Mutating a minibinder against a PepSY-like domain

The starting design was a helical minibinder of 92 residues, set against a beta-lactamase-inhibitor-like PepSY-like domain-containing protein from Bacteroidota. All structures and outcomes here were computed, and none was measured in an experiment.

Target sequence: MNNFVKRVIEGNGITPPIICLNAFNSNFNDTINVEWFDRADHFEAIFYKDNLEHIAIFDLSGSLVEYKLFLPVEFLPEAIKTYLESKGEIMNSVLINKGNTIEYEVIVRDANFTRYLILLSDLGKVIEEKKL

Starting binder sequence: GEVDLDLDDLDEDSLANFGLVERVADRIMEVIRELFGDDPRYSEEFFDDLRFRVMRHVRRVKREAIRKGATIEAFKAEMREFAKLLVEVMRE

Predicted structure:
């Protein structure tokens, strides 16, 4: 019997610390299928909101540190989308909200099927680019 | 018998398709509902919740495949194995 698959069926999340739960409920409403995970140095909530999968990250004191959401390509800022499409086909995009800043983590595939991980600021500045 | 997960229409362009996760998850759920839809152990609420969990897993596998440069065929193989194991667990 495959315990991993069994955990997919039943859910394998934890009961979060109350301080994390309070912070979660203060920051997110209308959420669906919320699962919590203990990652040793932080807590993680994975959930759906507005048909988008979100990952919220809480430090050990219970403060929301950042959240990520899997972003449809049409929700990328136009300048960022245009720049990335000049480099190749967008395969994956993630919005990362760090509180005071928003970043975009995107994977693009060029004409040679070479894949690049590109991290951009919300103003479109390339912060990091890595060949995969 | 077993029900085949039909993924033959997926190609390398599919890995860049943002709708892939929902499409694969829905096909897995179609197989599950065909086999277990009338099984009294499983409510409609169970299947609705399972769909979200399946989507979460499909998205994880897709994202890992994209990051590590895996092919669509490797992705399909993982999805077929996942569906097979899911059916086995649910029969028990």
């Amino acid at each position: 019997m495959n315990n991993f698959v069994k955990r997919v069926i039943e859910g394998n999340g934890i009961t979060p610390p109350i301080i994390c739960l309070n912070a979660f409920n203060s920051n997110f409403n209308d959420t669906i299928n919320v699962e919590w995970f203990d990652r040793a140095d932080h807590f993680e909530a994975i959930f759906y909101k507005d048909n988008l999968e979100h990952i919220a990250i809480f430090d050990l004191s219970g403060s929301l540190v950042e959240y990520k959401l899997f972003l449809p390509v049409e929700f990328l800022p136009e300048a960022i989308k245009t720049y990335l499409e000049s480099k190749g086909e967008i395969m994956n995009s993630v919005l990362i909200n760090k509180g005071n800043t928003i970043e975009y983590e995107v994977i693009v595939r060029d004409a040679n099927f070479t894949r690049y991980l590109i991290l951009l600021s919300d103003l479109g500045k390339v912060i990091e680019e890595k060949k995969l | 018998g077993e029900v085949d997960l039909d993924l033959d229409d997926l190609d390398e362009d599919s890995l860049a398709n943002f709708g892939l996760v929902e499409r694969v998850a829905d096909r897995i759920m179609e197989v599950i509902r065909e086999l277990f839809g009338d099984d009294p152990r499983y409510s409609e609420e169970f299947f609705d919740d399972l769909r979200f969990r399946v989507m979460r897993h499909v998205r994880r596998v897709k994202r890992e495949a994209i990051r590590k440069g895996a092919t669509i065929e490797a992705f399909k193989a993982e999805m077929r194995e996942f569906a097979k194991l899911l059916v086995e667990v649910m029969r028990e």

The binder's third helix lay across the target's strands, running from a hydrophobic contact with target I9, past E35 and Y48, to M91, I107 and R115. Its fourth helix packed against the target's N-terminal helix at V5, V8 and I9, while binder A16 and F18 sat near target M91. Each variant was made from the best design so far, called the template, and compared with it.

The first variant combined R59Y, A65D and G69R, and its predicted affinity was lower. In the third helix, R59 had formed a salt bridge with target E53 and a hydrogen bond to Y48. Tyrosine gave up both and bonded to target N92, while binder R63 lost its packing on target F70. D65 kept a backbone bond to target R115, and R69 reached target L132. Losing the E53 contact may have mattered, but no mutation was isolated.

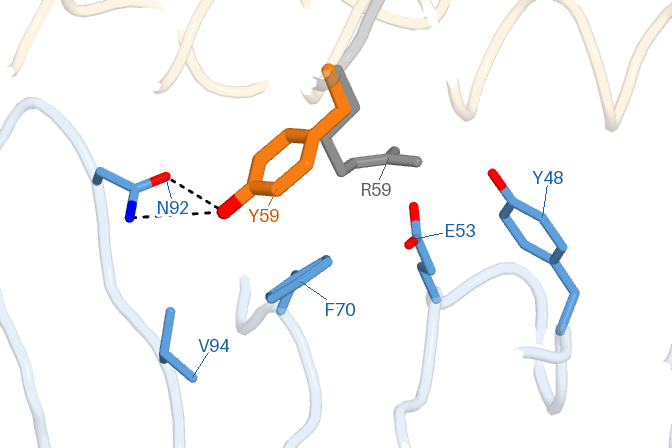
R59Y near target Y48, E53, F70 and N92, with the old side chain gray, the new one orange and target residues blue. Here and below, any dashes link polar atoms that lie close in one sampled model; the text counts only contacts that most of the models share.

E92Q left predicted affinity about the same. The binder's last residue had only grazed target M1, and glutamine made no lasting contact, so the charge there seemed unimportant.

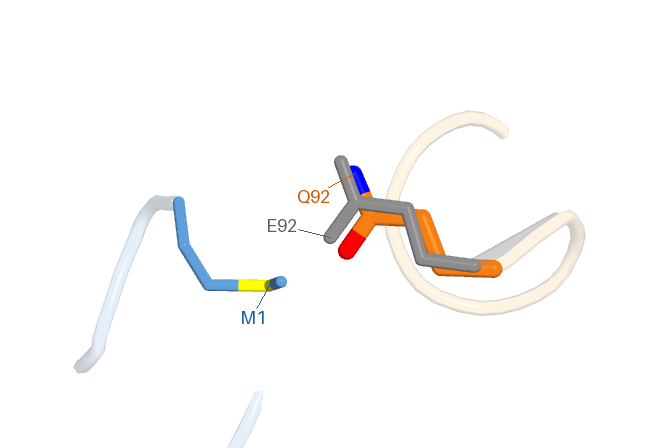
E92Q beside target M1.

M90V, in the fourth helix, was predicted to destabilize the complex. Methionine and valine both just brushed target I9, so the contacts did not explain the result. Valine's branched side chain is generally less suited to a helix, which may have contributed.

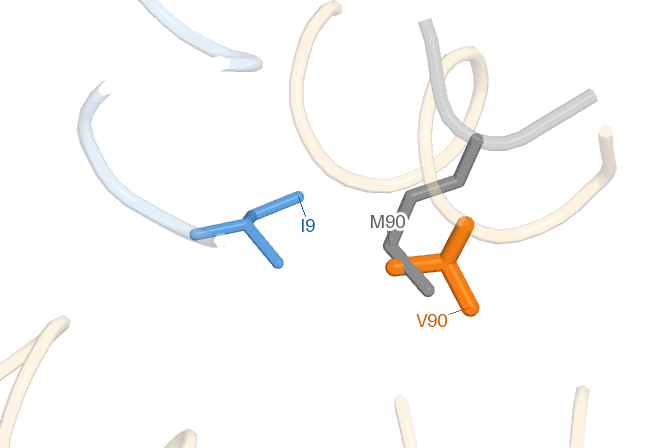
M90V beside target I9.

Together, R53N, G69F and L85M were expected to reduce affinity sharply. R53 had packed on target V8 and paired with E35, L85 had rested on target N2 and V5, and G69 had been at the edge of the site. The variant could not be placed reliably on the target, leaving no new contacts to interpret.

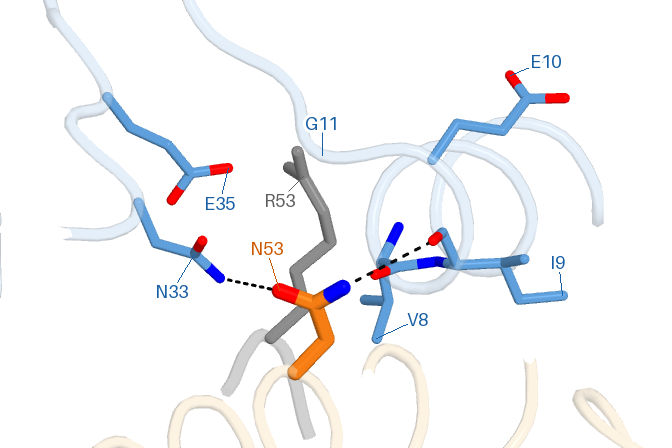
R53N with target V8, I9, N33 and E35.

With F18L, predicted affinity fell. The aromatic ring on this binder loop had covered target P72, V73, M91 and N92, whereas leucine reached only P72. A new salt bridge between binder D13 and target R109 did not make up the difference, suggesting that this patch suited a broad side chain.

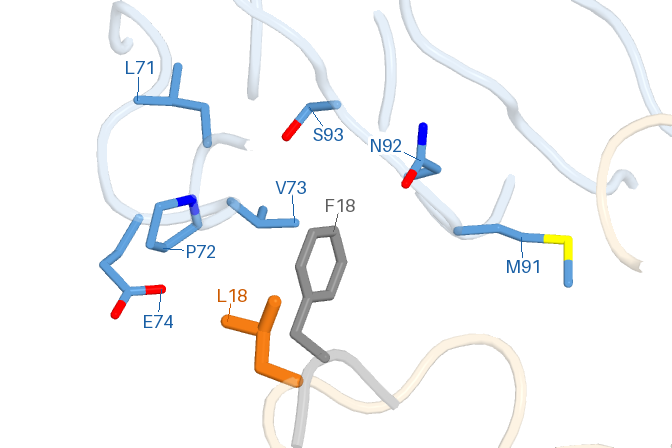
F18L among target P72, V73, M91 and N92.

F82I made little difference to predicted affinity. Phenylalanine in the fourth helix had packed on target V8, and isoleucine packed on F4 instead. One hydrophobic contact with the target's helix apparently served as well as the other.

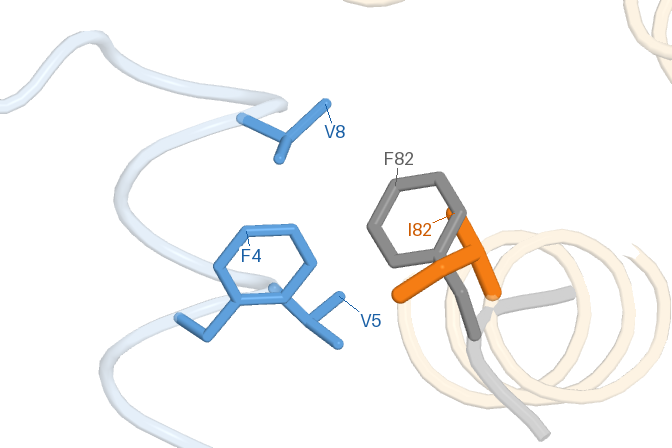
F82I facing target F4, V5 and V8.

The pair R63Q and K68L was predicted to stabilize the complex greatly, and this variant became the template. Both lay toward the end of the third helix. Q63 kept the arginine's packing on target F70 and added a hydrogen bond to N92, a natural pairing because each amide can both donate and accept. Neither lysine nor leucine at binder position 68 held a steady target contact. The new bond was the likeliest explanation, though the two mutations were not separated.

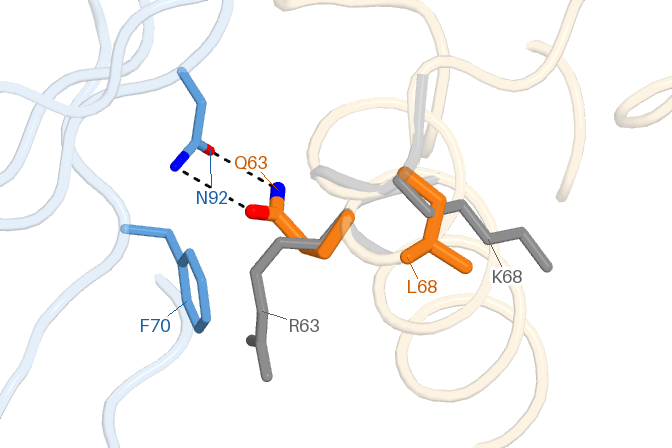
R63Q and K68L, with target F70 and N92.

Predicted affinity was lower for R56G with R60L. In the middle of the third helix, R56 had bonded to the backbone of target N33 and I46, to the N33 side chain and, through a salt bridge, to E35. Glycine kept none of this and can also loosen a helix. Leucine removed the salt bridge from binder R60 to target E53. Either loss could have been responsible.

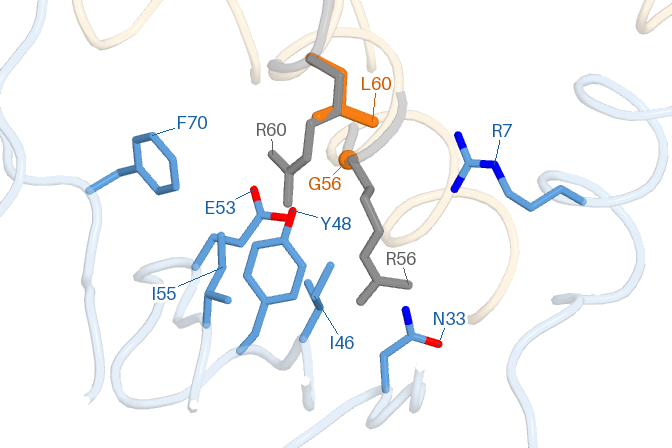
R56G and R60L near target N33, I46, Y48 and E53.

R59N on its own was expected to enhance affinity, and it joined R63Q and K68L in the template. Arginine had packed on target E53 and F70 and formed a salt bridge with E53. The shorter asparagine hydrogen-bonded to E53, and the backbone of binder R56 gained a bond to target Y48. With binder R60 already pairing with E53, a second positive charge may have been unnecessary. Unlike the earlier tyrosine, asparagine kept a hold on that glutamate.

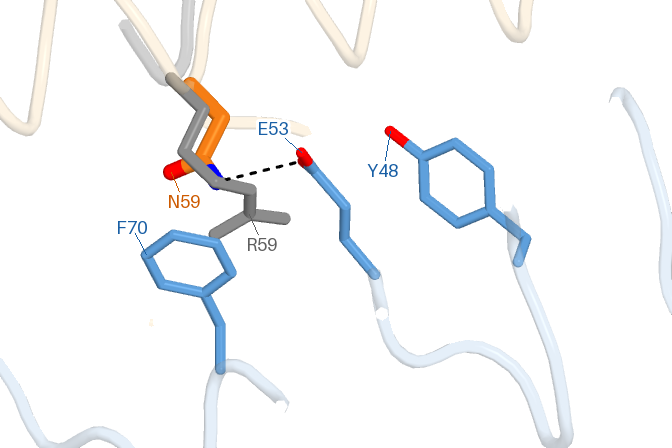
R59N with target Y48, E53 and F70.

Combining A16F and F52L was predicted to destabilize the complex. F16, in the first helix, kept alanine's contacts with target E89 and M91 and added R109. L52, in the third, still packed on target I32, N33 and Y48, and its backbone gained a bond to Y48. These contacts offered no clear reason for the decline, although leucine may have filled the site less well than a flat ring.

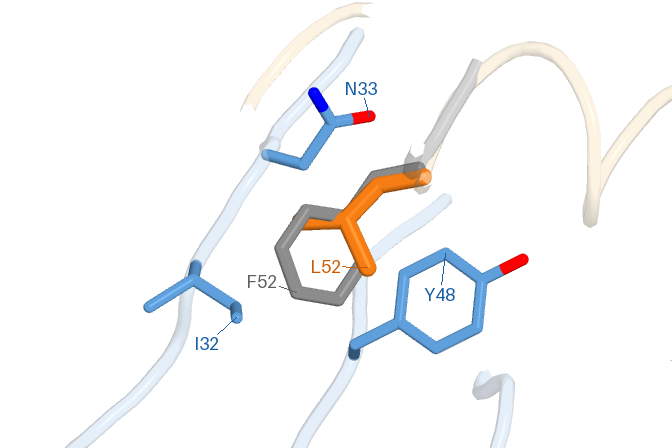
F52L against target I32, N33 and Y48.

R53Y lowered predicted affinity. Tyrosine packed on target V8, I9 and N33 but could not keep the arginine's salt bridge with E35. Binder F18 also shifted from target L52, F70 and L71 toward V73, I90 and M91. The lost charge pair, the rigid ring or both may have outweighed the extra packing.

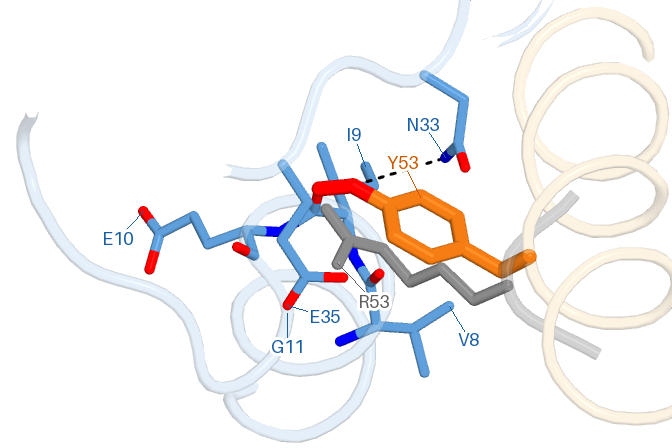
R53Y near target V8, I9, N33 and E35.

For R53S with F82M, predicted affinity was essentially unchanged, and the template was kept. Serine also lost the salt bridge to target E35, but it packed on I9 and hydrogen-bonded to N33. M82 gave up target V8 and only skimmed I9, and binder F18 shifted much as before. That salt bridge therefore seemed replaceable, which made poor fit a likelier reason for the tyrosine result, unless M82 was masking a cost.

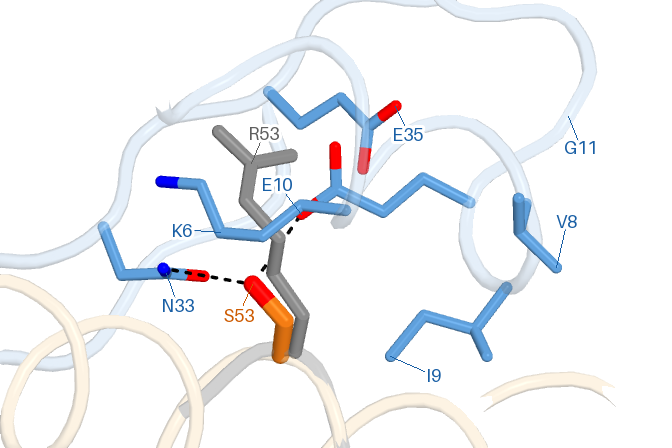
R53S near target V8, I9, N33 and E35.

R56Q and L68Q together brought a steep drop in predicted affinity. Glutamine at 56 packed on target I46 and Y48 but lost all of the arginine's hydrogen bonds and its salt bridge with E35. Binder D49 also lost its bond to target N33. L68 had made only a glancing contact with target R115, and Q68 made none that lasted. As with glycine, the loss of the R56 network was a plausible cause, since glutamine lacks arginine's reach, charge and many donors.

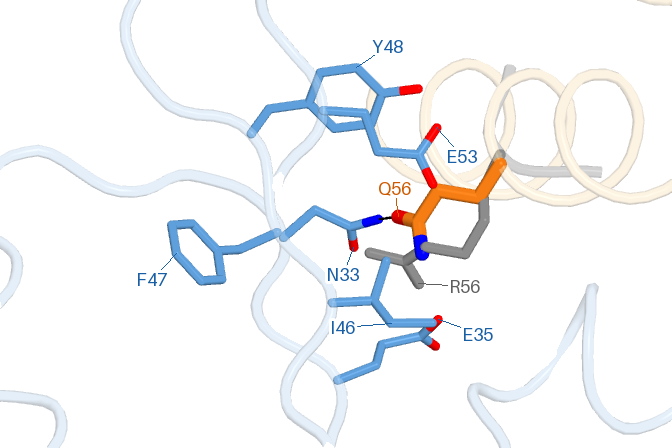
R56Q among target N33, E35, I46 and Y48.

The variant carrying F18E and Q63R was predicted to destabilize the complex severely. In this template F18 had packed on target L52, F70, L71 and P72. Glutamate kept P72 and bonded to the backbone of V73, but it placed a negative charge near target E74. Restoring arginine at 63 removed the bond to target N92, and binder R60 lost its salt bridge with E53. Both mutations probably contributed, in line with the earlier variants at these positions.

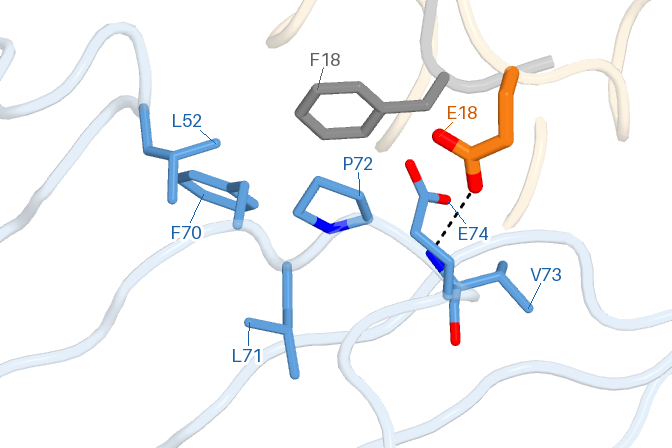
F18E near target L52, F70, L71, P72 and E74.

Predicted affinity was higher with E2P, I32L and I66L, and all three entered the template. Binder positions 2 and 32 had no steady target contact before or after. At the end of the third helix, L66 kept isoleucine's packing on target M91 and I107 and its backbone bond to R115, and added packing on N92. Elsewhere, binder D13 gained a salt bridge with target R109, while binder R53 lost its bridge with E35 and bonded to the backbone of target V8. Leucine may have fitted better, though effects on the binder's own fold could not be excluded.

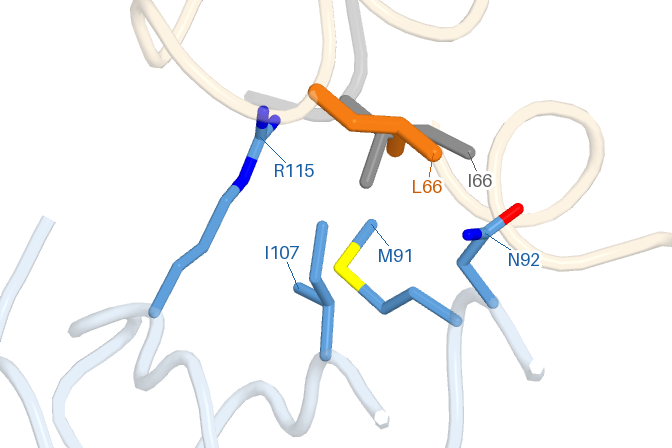
I66L against target M91, N92, I107 and R115.

E12K, F52A and L66M together were expected to reduce affinity substantially. A52 kept only target N33, leaving I32 and Y48 without the ring that had covered them, and M66 lost target I107. In the first helix, K12 lost glutamate's slight contact with target R109 and R115, whose positive charges would not favor lysine, and binder D13 lost its bridge with R109. Any of these changes could have contributed.

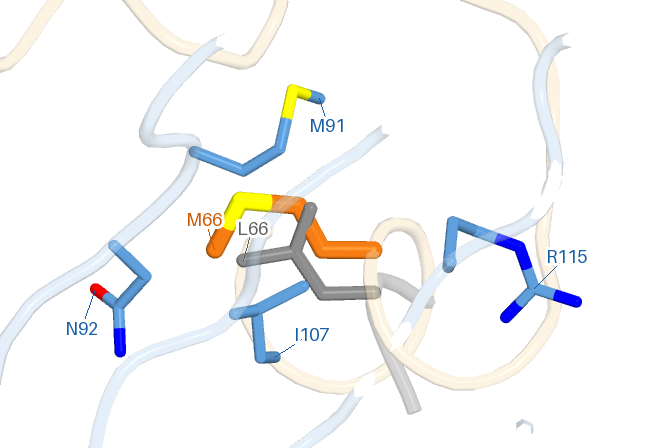
L66M against target M91, N92, I107 and R115.

L86A had no appreciable effect on predicted affinity and was not retained. Leucine in the fourth helix had packed on target V5 and I9, and alanine kept only I9. Binder F46, L50 and R53 lost some packing on the target's helix while binder H57 gained V8, suggesting that this face tolerated some rearrangement.

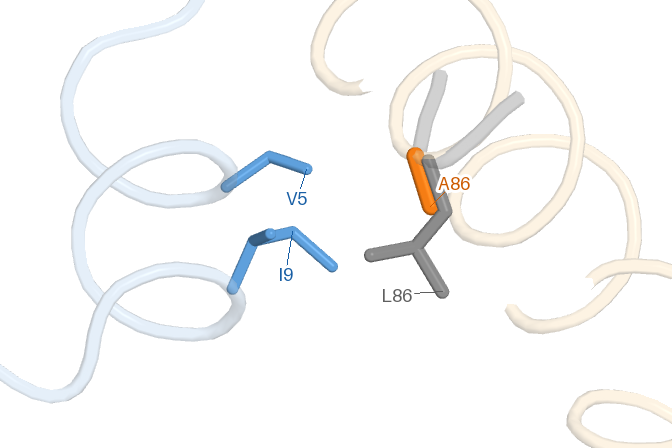
L86A facing target V5 and I9.

The best design carried E2P, I32L, R59N, R63Q, I66L and K68L. Its predicted affinity was much higher than that of the starting design, and its interface was modelled with confidence.

Final binder sequence: GPVDLDLDDLDEDSLANFGLVERVADRIMEVLRELFGDDPRYSEEFFDDLRFRVMRHVNRVKQEALRLGATIEAFKAEMREFAKLLVEVMRE

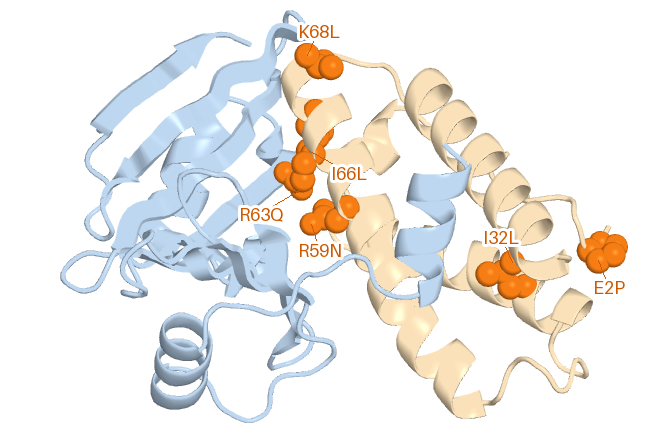
The final complex, with the target pale blue, the binder pale orange and side chains that differ from the start as orange spheres.

For this target, the predictions favored a binder whose third helix matched polar groups to the exposed strands. That meant arginine at 56 for target N33, E35 and I46, asparagine at 59 and arginine at 60 for target E53, and glutamine at 63 for target F70 and N92. Around this center they favored hydrophobic cover, with phenylalanine at 18 near target P72, phenylalanine at 52 on target I32 and Y48, and leucine at 66 on target M91 and I107. The evidence for binder positions 52, 56, 60, 63 and 66 came only from combined mutations.

Facing the target's N-terminal helix, binder positions 82 and 86 accepted smaller hydrophobic residues, and 53 accepted serine alongside F82M. The predictions argued against valine at 90, tyrosine at 53, a smaller or acidic residue at 18, and any trade that gave up the polar network of binder R56.